Interviewer: A lone tyrosine sits among leucines, isoleucines and polar residues on this mostly helical site. The target is the flagellar basal body rod protein FlgB from Planctomycetota, and the binder is a nanobody.

The target sequence: MGLSDTNVVLLSKLLDLTATKNKVIANNIANVNTPGYKKSDVSFEKELIKAVESKDIRKIQNLQESISVSNAKGTRKSGNNVDLDQELVSFYQMSDRHNIYLEILSQKFKGMIAAIQGK

The starting nanobody: QVQLQESGGGLVQPGGSLRLSCAASGSISRIIFTGWYRQAPGKQREQVATITIDGDTNYADSVKGRFTISRDNAKNTVYLQMNSLKPEDTAVYYCNAIVLIRRYKLEQSWGQGTQVTVSS

Structure prediction before any mutation:
């Protein structure tokens, strides 16, 4: 366990990425009725996986997500490709994942605080 | 998709022991984080114990010294050894894992839960 613990850095990055993903999903939901709207997506997994496999803390810290317009097939004549039910499910799933990362990180900090206080 | 299957729950007297198992299956490249959570009736789910890819473990204060999390990477299985069980430990216990699917995707999965009941 160190001050620059790889797992702490990874969890912190995952919290940032899931929060960003939820913002993007929320924007997609807000535009469910906007003609011509194409949903945005967040891409980070490929670069994150490489960084984790290398165990290089700096690669994890410096990882930047990319936000892009999705070319997913839409079924609407308006050109809008947002599926409200799918976006809502994704929002709740990502929120649950965010909470799990937060709980893991909180327990690690609790243990570090206790050790510093001599407990 | 990753599937988690818990086993080992049951009815036990105070002071007794149980060992929970969580076997992960599916197209798993690597398990990044895994752990045990529990939910008693009328309460929110709480984290009990976690283990990271590097083997670092953390425990809730209420179970420190009594519970031990461990894993067998060859079997993609995580264990929770529960000793000195108390009525307060009565809950449904859930396994959670954050896994790497193929090279490119992180996925979270929950097990179905296993009931642990501690009563005289």
């Amino acid at each position: 366990m160190g001050l620059s613990d790889t797992n702490v850095v990874l969890l912190s990055k995952l919290l940032d990425l899931t929060a960003t993903k939820n913002k993007v999903i929320a924007n997609n939901i807000a535009n469910v009725n906007t003609p011509g709207y194409k949903k945005s997506d967040v891409s980070f997994e490929k670069e994150l996986i490489k960084a984790v496999e290398s165990k290089d803390i700096r690669k994890i810290q410096n990882l930047q997500e990319s936000i892009s317009v999705s070319n997913a097939k839409g079924t609407r004549k308006s050109g809008n490709n947002v599926d409200l039910d799918q976006e809502l499910v994704s929002f709740y799933q990502m929120s649950d994942r965010h909470n799990i990362y937060l709980e893991i990180l909180s327990q690690k900090f609790k243990g570090m605080i206790a050790a510093i206080q001599g407990k | 998709q990753v599937q988690l299957q818990e086993s080992g729950g049951g009815l036990v007297q105070p002071g007794g022991s149980l060992r929970l198992s969580c076997a992960a299956s599916g197209s798993i490249s690597r398990i990044i984080f895994t752990g045990w959570y529990r939910q008693a009736p009328g309460k929110q789910r709480e984290q009990v114990a976690t283990i990271t890819i590097d083997g670092d473990t953390n425990y809730a204060d209420s179970v420190k010294g009594r519970f031990t999390i461990s894993r067998d990477n060859a079997k993609n299985t995580v264990y929770l050894q529960m000793n000195s069980l108390k009525p307060e430990d009565t809950a449904v216990y859930y396994c959670n894992a954050i896994v790497l699917i193929r090279r490119y995707k992180l996925e979270q999965s929950w097990g179905q839960g296993t009931q642990v009941t501690v009563s005289s």

How should we read the results?

Designer: Every structure and every effect on binding is a computer prediction, with nothing measured. Each round is compared with the baseline, the best design so far. Numbering runs sequentially along each chain rather than by an antibody scheme.

Interviewer: The first round makes two replacements in the binder, Phe33His in CDR1 and Asn58Tyr in CDR2. What happens?

Designer: The pair is predicted to impair binding, so the starting design stays. Phe33 rests against the target's Leu10, Leu11 and Ile104, and Asn58 against its Gln107 and Lys108. The variant cannot be placed reliably. Polar histidine may suit that hydrophobic patch poorly, but either replacement could be responsible.

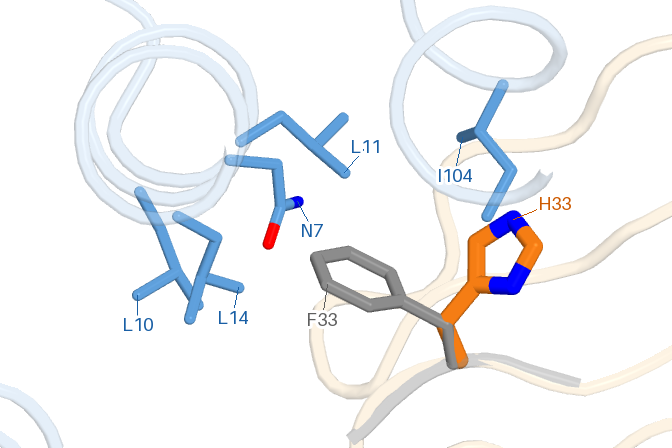
Phe33His is overlaid on the earlier pose near target Leu10, Leu11 and Ile104, with the old side chain gray, the new one orange and target residues blue. Throughout, dashed lines are the polar contacts of just the one model drawn; only those that persist from model to model count as bonds in the text.

Interviewer: What about Asn96Asp with Lys105Phe, both in CDR3?

Designer: That is a predicted loss, and neither is kept. Asn96 lies against the target's Ile100, while Lys105 only grazes its Glu45 and Ile49. No dependable model of the new complex emerges, though a charge beside a hydrophobic side chain could be costly.

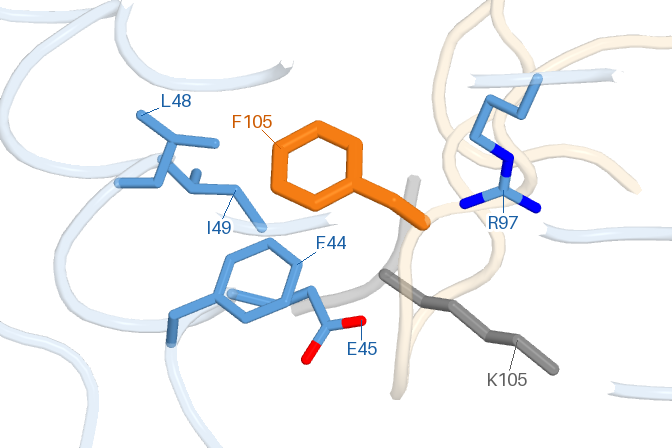
Lys105Phe is overlaid on the earlier pose near target Glu45 and Ile49.

Interviewer: And Thr52Leu alone, in CDR2?

Designer: It is predicted to boost binding greatly and becomes the baseline. Threonine hydrogen-bonds to the target's Asn7. Leucine gives up that bond but still touches Asn7 and reaches target Lys108. The binder's Ile53 backbone now bonds to Asn7, and its Phe33 gains contact with target Leu14 and Tyr101. The larger nonpolar side chain probably fills the space better while the backbone satisfies the asparagine.

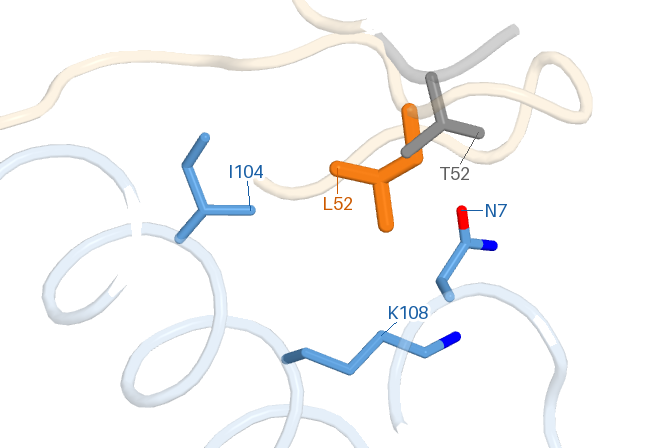
Thr52Leu is shown with target Asn7, Ile104 and Lys108.

Interviewer: How do Ile32Tyr in CDR1 and Leu100Tyr in CDR3 fare?

Designer: They bring a predicted gain, and both carry forward. Ile32 hardly reaches the target's Leu10, whereas Tyr32 meets its Val52 and hydrogen-bonds to its Glu53. Tyr100 keeps leucine's contact with target Ile49 and adds Glu53, which also forms a salt bridge with the binder's Arg30. The binder's Leu106 backbone gains a bond to target Glu45, although its Ile53 loses the one to Asn7. Tyrosine plausibly suits this mixed hydrophobic and acidic surface, but the two effects cannot be separated.

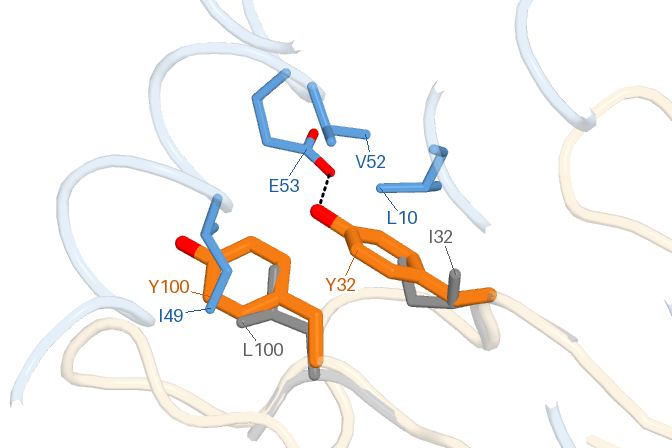
Ile32Tyr and Leu100Tyr are shown with target Leu10, Ile49, Val52 and Glu53.

Interviewer: What comes of Ser29Val in CDR1 with Asn58Glu?

Designer: Together they are predicted to improve binding, and both join the baseline. Position 29 has no lasting target contact before or after. Asn58 by now touches only the target's Lys108, while Glu58 also reaches Gln107, and the binder's Ile53 regains its backbone bond. Its Phe33 loses target Leu14 and Tyr101. An acid near lysine may help, though an indirect effect of valine remains possible.

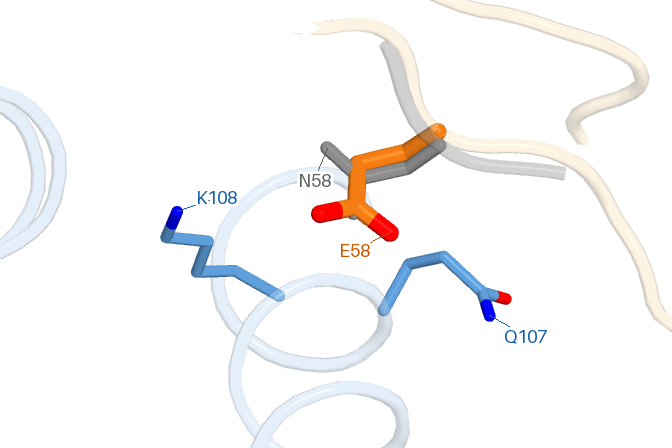
Asn58Glu is shown with target Gln107 and Lys108.

Interviewer: What does Phe33Leu with Glu58Arg do?

Designer: It is predicted to diminish binding, so the baseline holds. Leu33 touches the target's Tyr101 but leaves Leu10, Leu11 and Ile104. Arg58 puts a positive charge beside target Lys108, although the binder's Asp56 gains a salt bridge there. Lost packing and repulsion could both contribute.

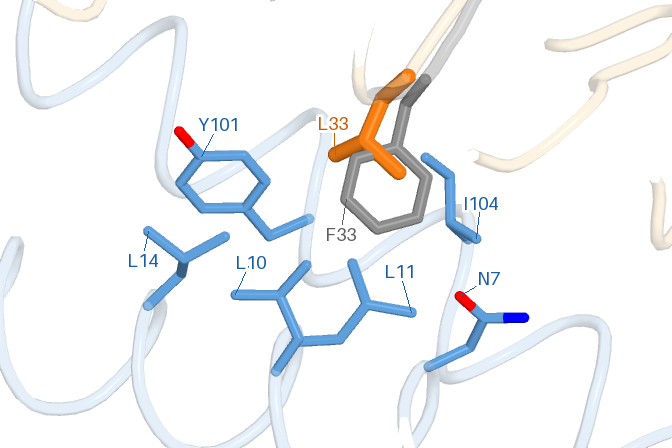
Phe33Leu is shown with target Leu10, Leu11, Tyr101 and Ile104.

Interviewer: And Phe33Leu paired with Asp54Asn, in CDR2?

Designer: Another predicted loss, and both are dropped. Asn54 keeps the hydrogen bond to target Asn7 and removes a negative charge near target Asp5, though the binder's Asp56 now approaches that acid. Leu33 again trades the hydrophobic patch for Tyr101. That shared feature points to the missing ring, without isolating it.

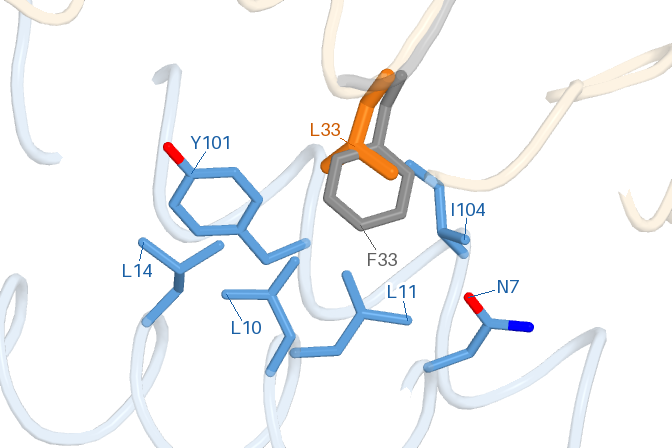
Phe33Leu appears among target Asn7, Leu10, Leu11, Leu14, Tyr101 and Ile104.

Interviewer: What about Tyr32Arg with Asp54His?

Designer: The predicted loss is large, and the baseline stands. Tyr32 normally engages the target's Val52 and Glu53, and Asp54 bonds to its Asn7. Arginine might seem a natural partner for Glu53, but the variant has no trustworthy bound arrangement, so the cause stays open.

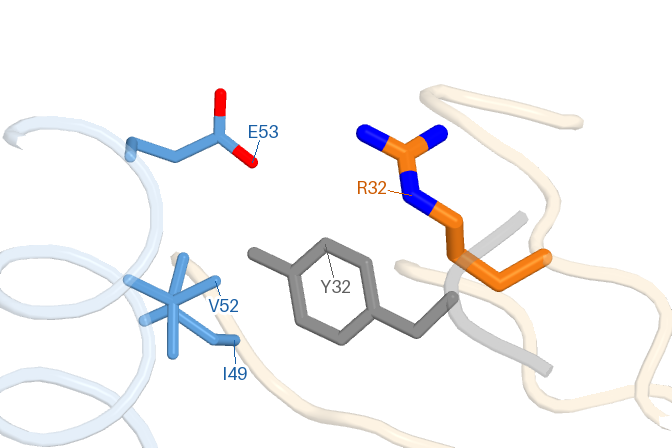
Tyr32Arg is overlaid on the earlier pose near target Ile49, Val52 and Glu53.

Interviewer: How does Ile53Leu in CDR2 fare?

Designer: Predicted binding is about the same, so isoleucine stays. Leucine adds contact with the target's Val52 and preserves the bond to its Asn7. That bond comes from the backbone, which may explain why either side chain serves.

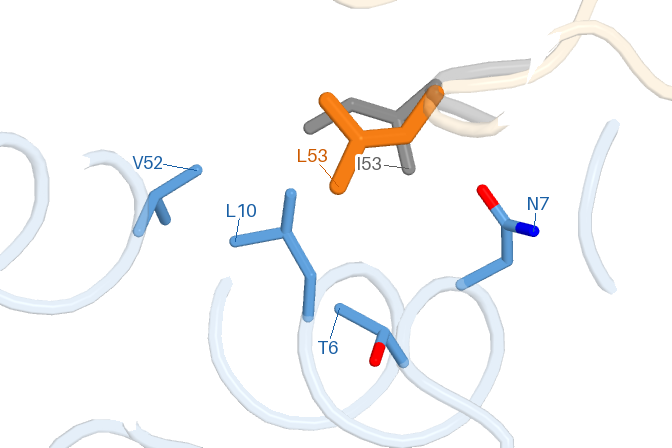
Ile53Leu is shown with target Asn7 and Val52.

Interviewer: And Tyr104Trp in the binder's CDR3?

Designer: It makes essentially no predicted difference and is not adopted. Both rings lie against the target's Lys46, Ile49 and Lys50, so the larger one finds no new partner.

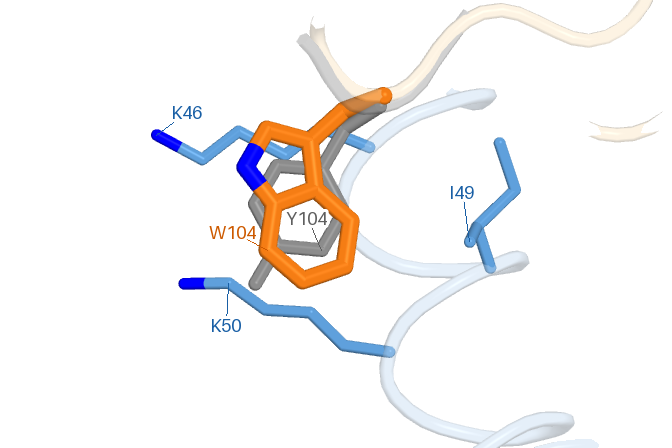
Tyr104Trp is shown with target Lys46, Ile49 and Lys50.

Interviewer: What happens with Arg30Lys in CDR1 and Leu106Thr in CDR3?

Designer: This round is predicted to impair binding and is set aside. Lys30 keeps the salt bridge to target Glu53 but loses arginine's packing there. Thr106 retains the backbone bonds to target Glu45 and Arg97, adds side-chain bonds to both, and touches Ile49. These contacts look richer and do not readily explain the result.

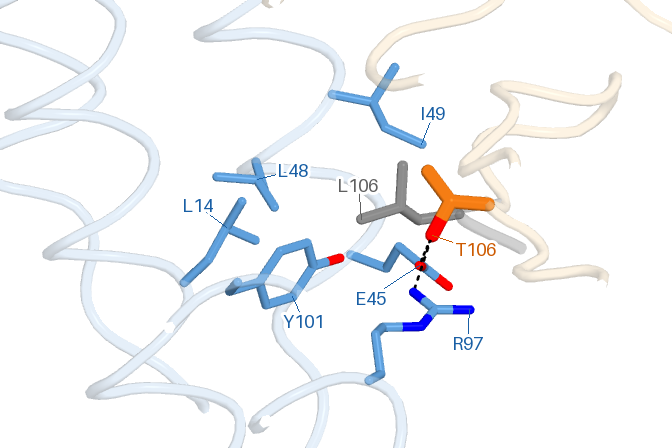
Leu106Thr is shown with target Glu45, Ile49 and Arg97.

Interviewer: What about Phe33Thr together with Ile98Leu in CDR3?

Designer: They are predicted to diminish binding sharply, and neither stays. In the baseline, Phe33 covers its hydrophobic patch and Ile98 meets the target's Tyr101. The variant's placement is uncertain. Threonine is probably too small for the patch, though the altered branching at 98 may also matter.

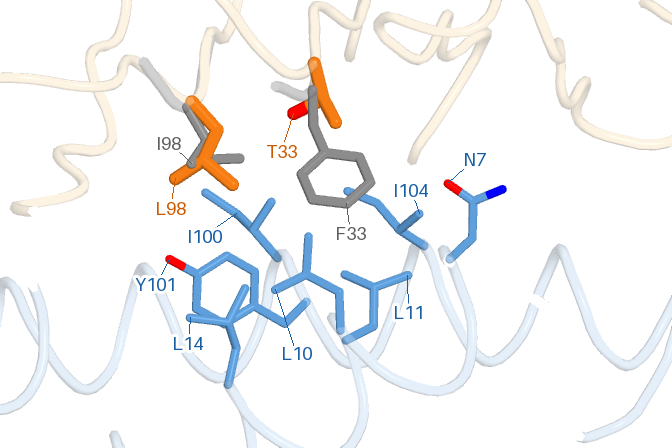
Phe33Thr and Ile98Leu are overlaid on the earlier pose near target Leu10, Leu11, Tyr101 and Ile104.

Interviewer: And Phe33Tyr with Tyr104Glu?

Designer: Predicted binding holds roughly level, leaving the baseline in place. Tyr33 keeps the contacts with target Leu10, Leu11 and Ile104 and adds a hydrogen bond to Asn7. The binder's Glu104 retains target Lys46 but loses Ile49 and Lys50. Both replacements may be tolerated, or their effects may cancel.

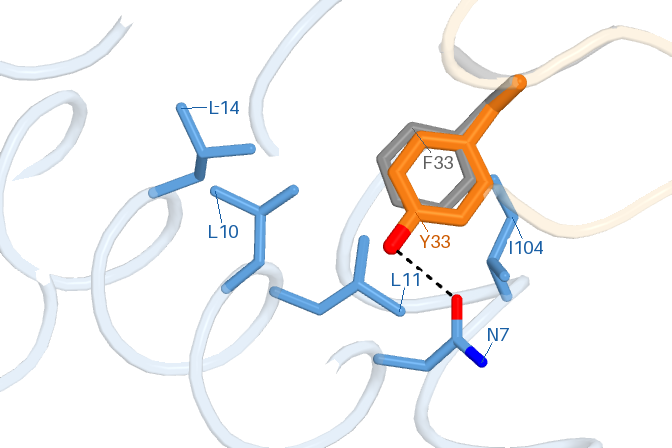
Phe33Tyr is shown with target Asn7, Leu10, Leu11 and Ile104.

Interviewer: How does Leu52Arg with Tyr104Asp turn out?

Designer: It gives a large predicted loss and is discarded. Leu52 sits against the target's Asn7, and Tyr104 along its Lys46, Ile49 and Lys50. No reliable structure shows the new contacts. Arginine could be repelled by target Lys108 nearby, and aspartate offers little surface in place of a ring.

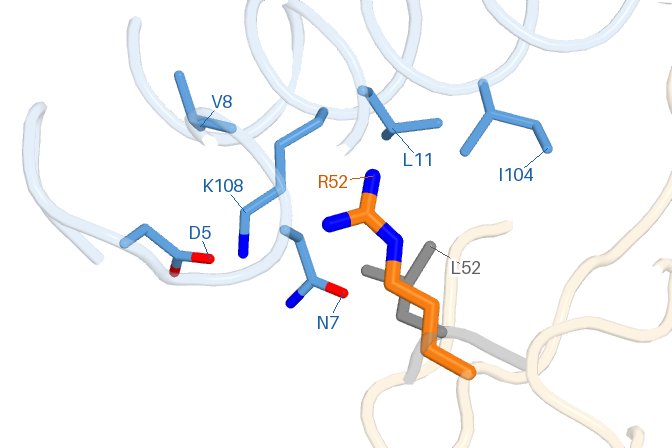
Leu52Arg is overlaid on the earlier pose near target Asn7, Ile104 and Lys108.

Interviewer: What comes of Arg30Lys with Tyr100His?

Designer: Little changes in predicted binding, and the baseline is retained. His100 still touches the target's Ile49, but both new residues let go of its Glu53. The binder's Tyr32 also loses its bond to that acid, while gaining contact with target Leu10. The Glu53 interactions may therefore matter less than they appear to.

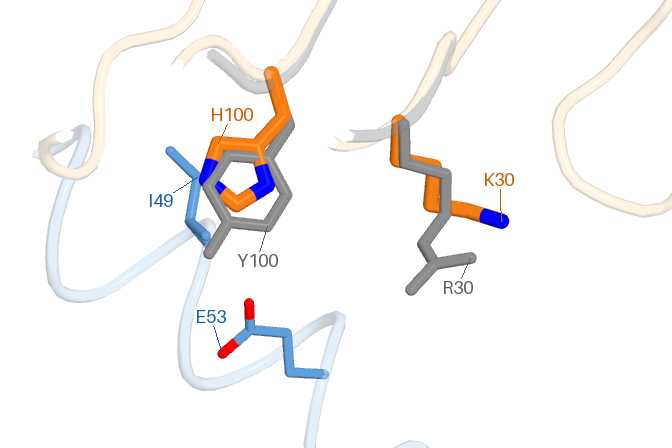
Tyr100His and Arg30Lys are shown with target Ile49 and Glu53.

Interviewer: And Leu106Phe alone?

Designer: It is predicted to impair binding, so leucine stays. The ring touches target Leu14 and Ile49 as well as Glu45, but the backbone bonds to Glu45 and Arg97 disappear. Its bulk may displace the loop. The threonine variant keeps those bonds and also falls short, albeit with a second replacement, so they may be only part of the story.

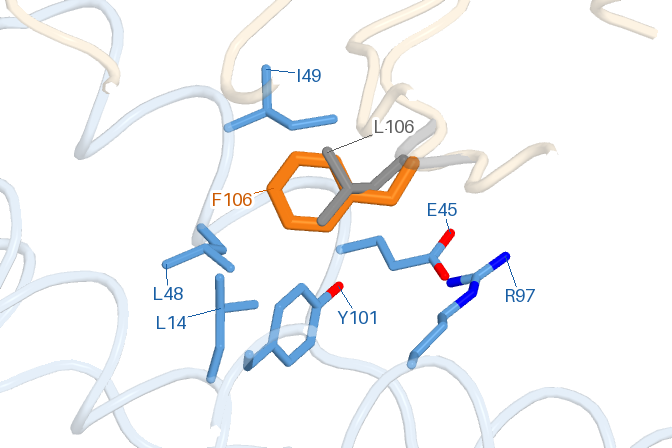
Leu106Phe is shown with target Leu14, Glu45, Ile49 and Arg97.

Interviewer: Which design is best overall?

Designer: The one carrying Ser29Val, Ile32Tyr, Thr52Leu, Asn58Glu and Leu100Tyr. It shows a large predicted gain over the start, with a confidently modelled interface.

Its sequence: QVQLQESGGGLVQPGGSLRLSCAASGSIVRIYFTGWYRQAPGKQREQVATILIDGDTEYADSVKGRFTISRDNAKNTVYLQMNSLKPEDTAVYYCNAIVYIRRYKLEQSWGQGTQVTVSS

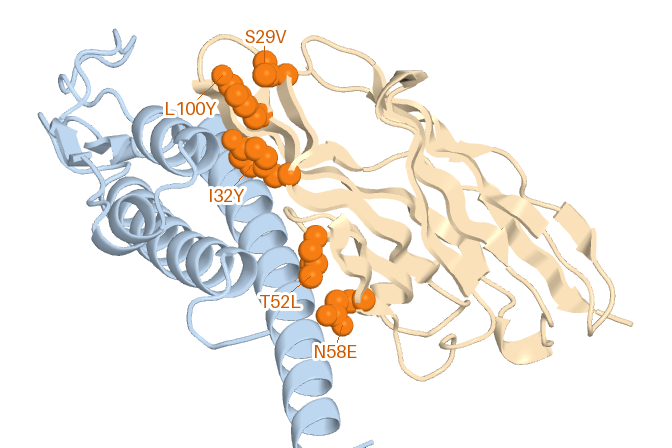
The final complex is shown with the target pale blue, the binder pale orange and side chains that differ from the start as orange spheres.

Interviewer: So what does this target want from a binder?

Designer: The predictions favor phenylalanine, or perhaps tyrosine, at binder position 33, over the target's Leu10, Leu11 and Ile104. Leucine at 52, beside target Asn7, is the one gain traced to a single replacement. Tyrosines at 32 and 100 are favored as a pair along target Ile49, Val52 and Glu53. So is glutamate at 58, near target Lys108, in company with valine at 29.

The binder's Ile98 meets target Tyr101, its framework Tyr37 and Trp110 cover target Ile100, and its Gln108 and Trp110 bond to target Asp96, though of these only Ile98 is ever varied. Leucine is favored at 106, with its backbone bonded to target Glu45 and Arg97. Binder positions 53 and 104 accept similar side chains.

The predictions argue against phenylalanine at 106 and, on paired evidence only, against smaller side chains at 33 and arginine at 32, 52 or 58. Extra contacts alone do not ensure a predicted gain.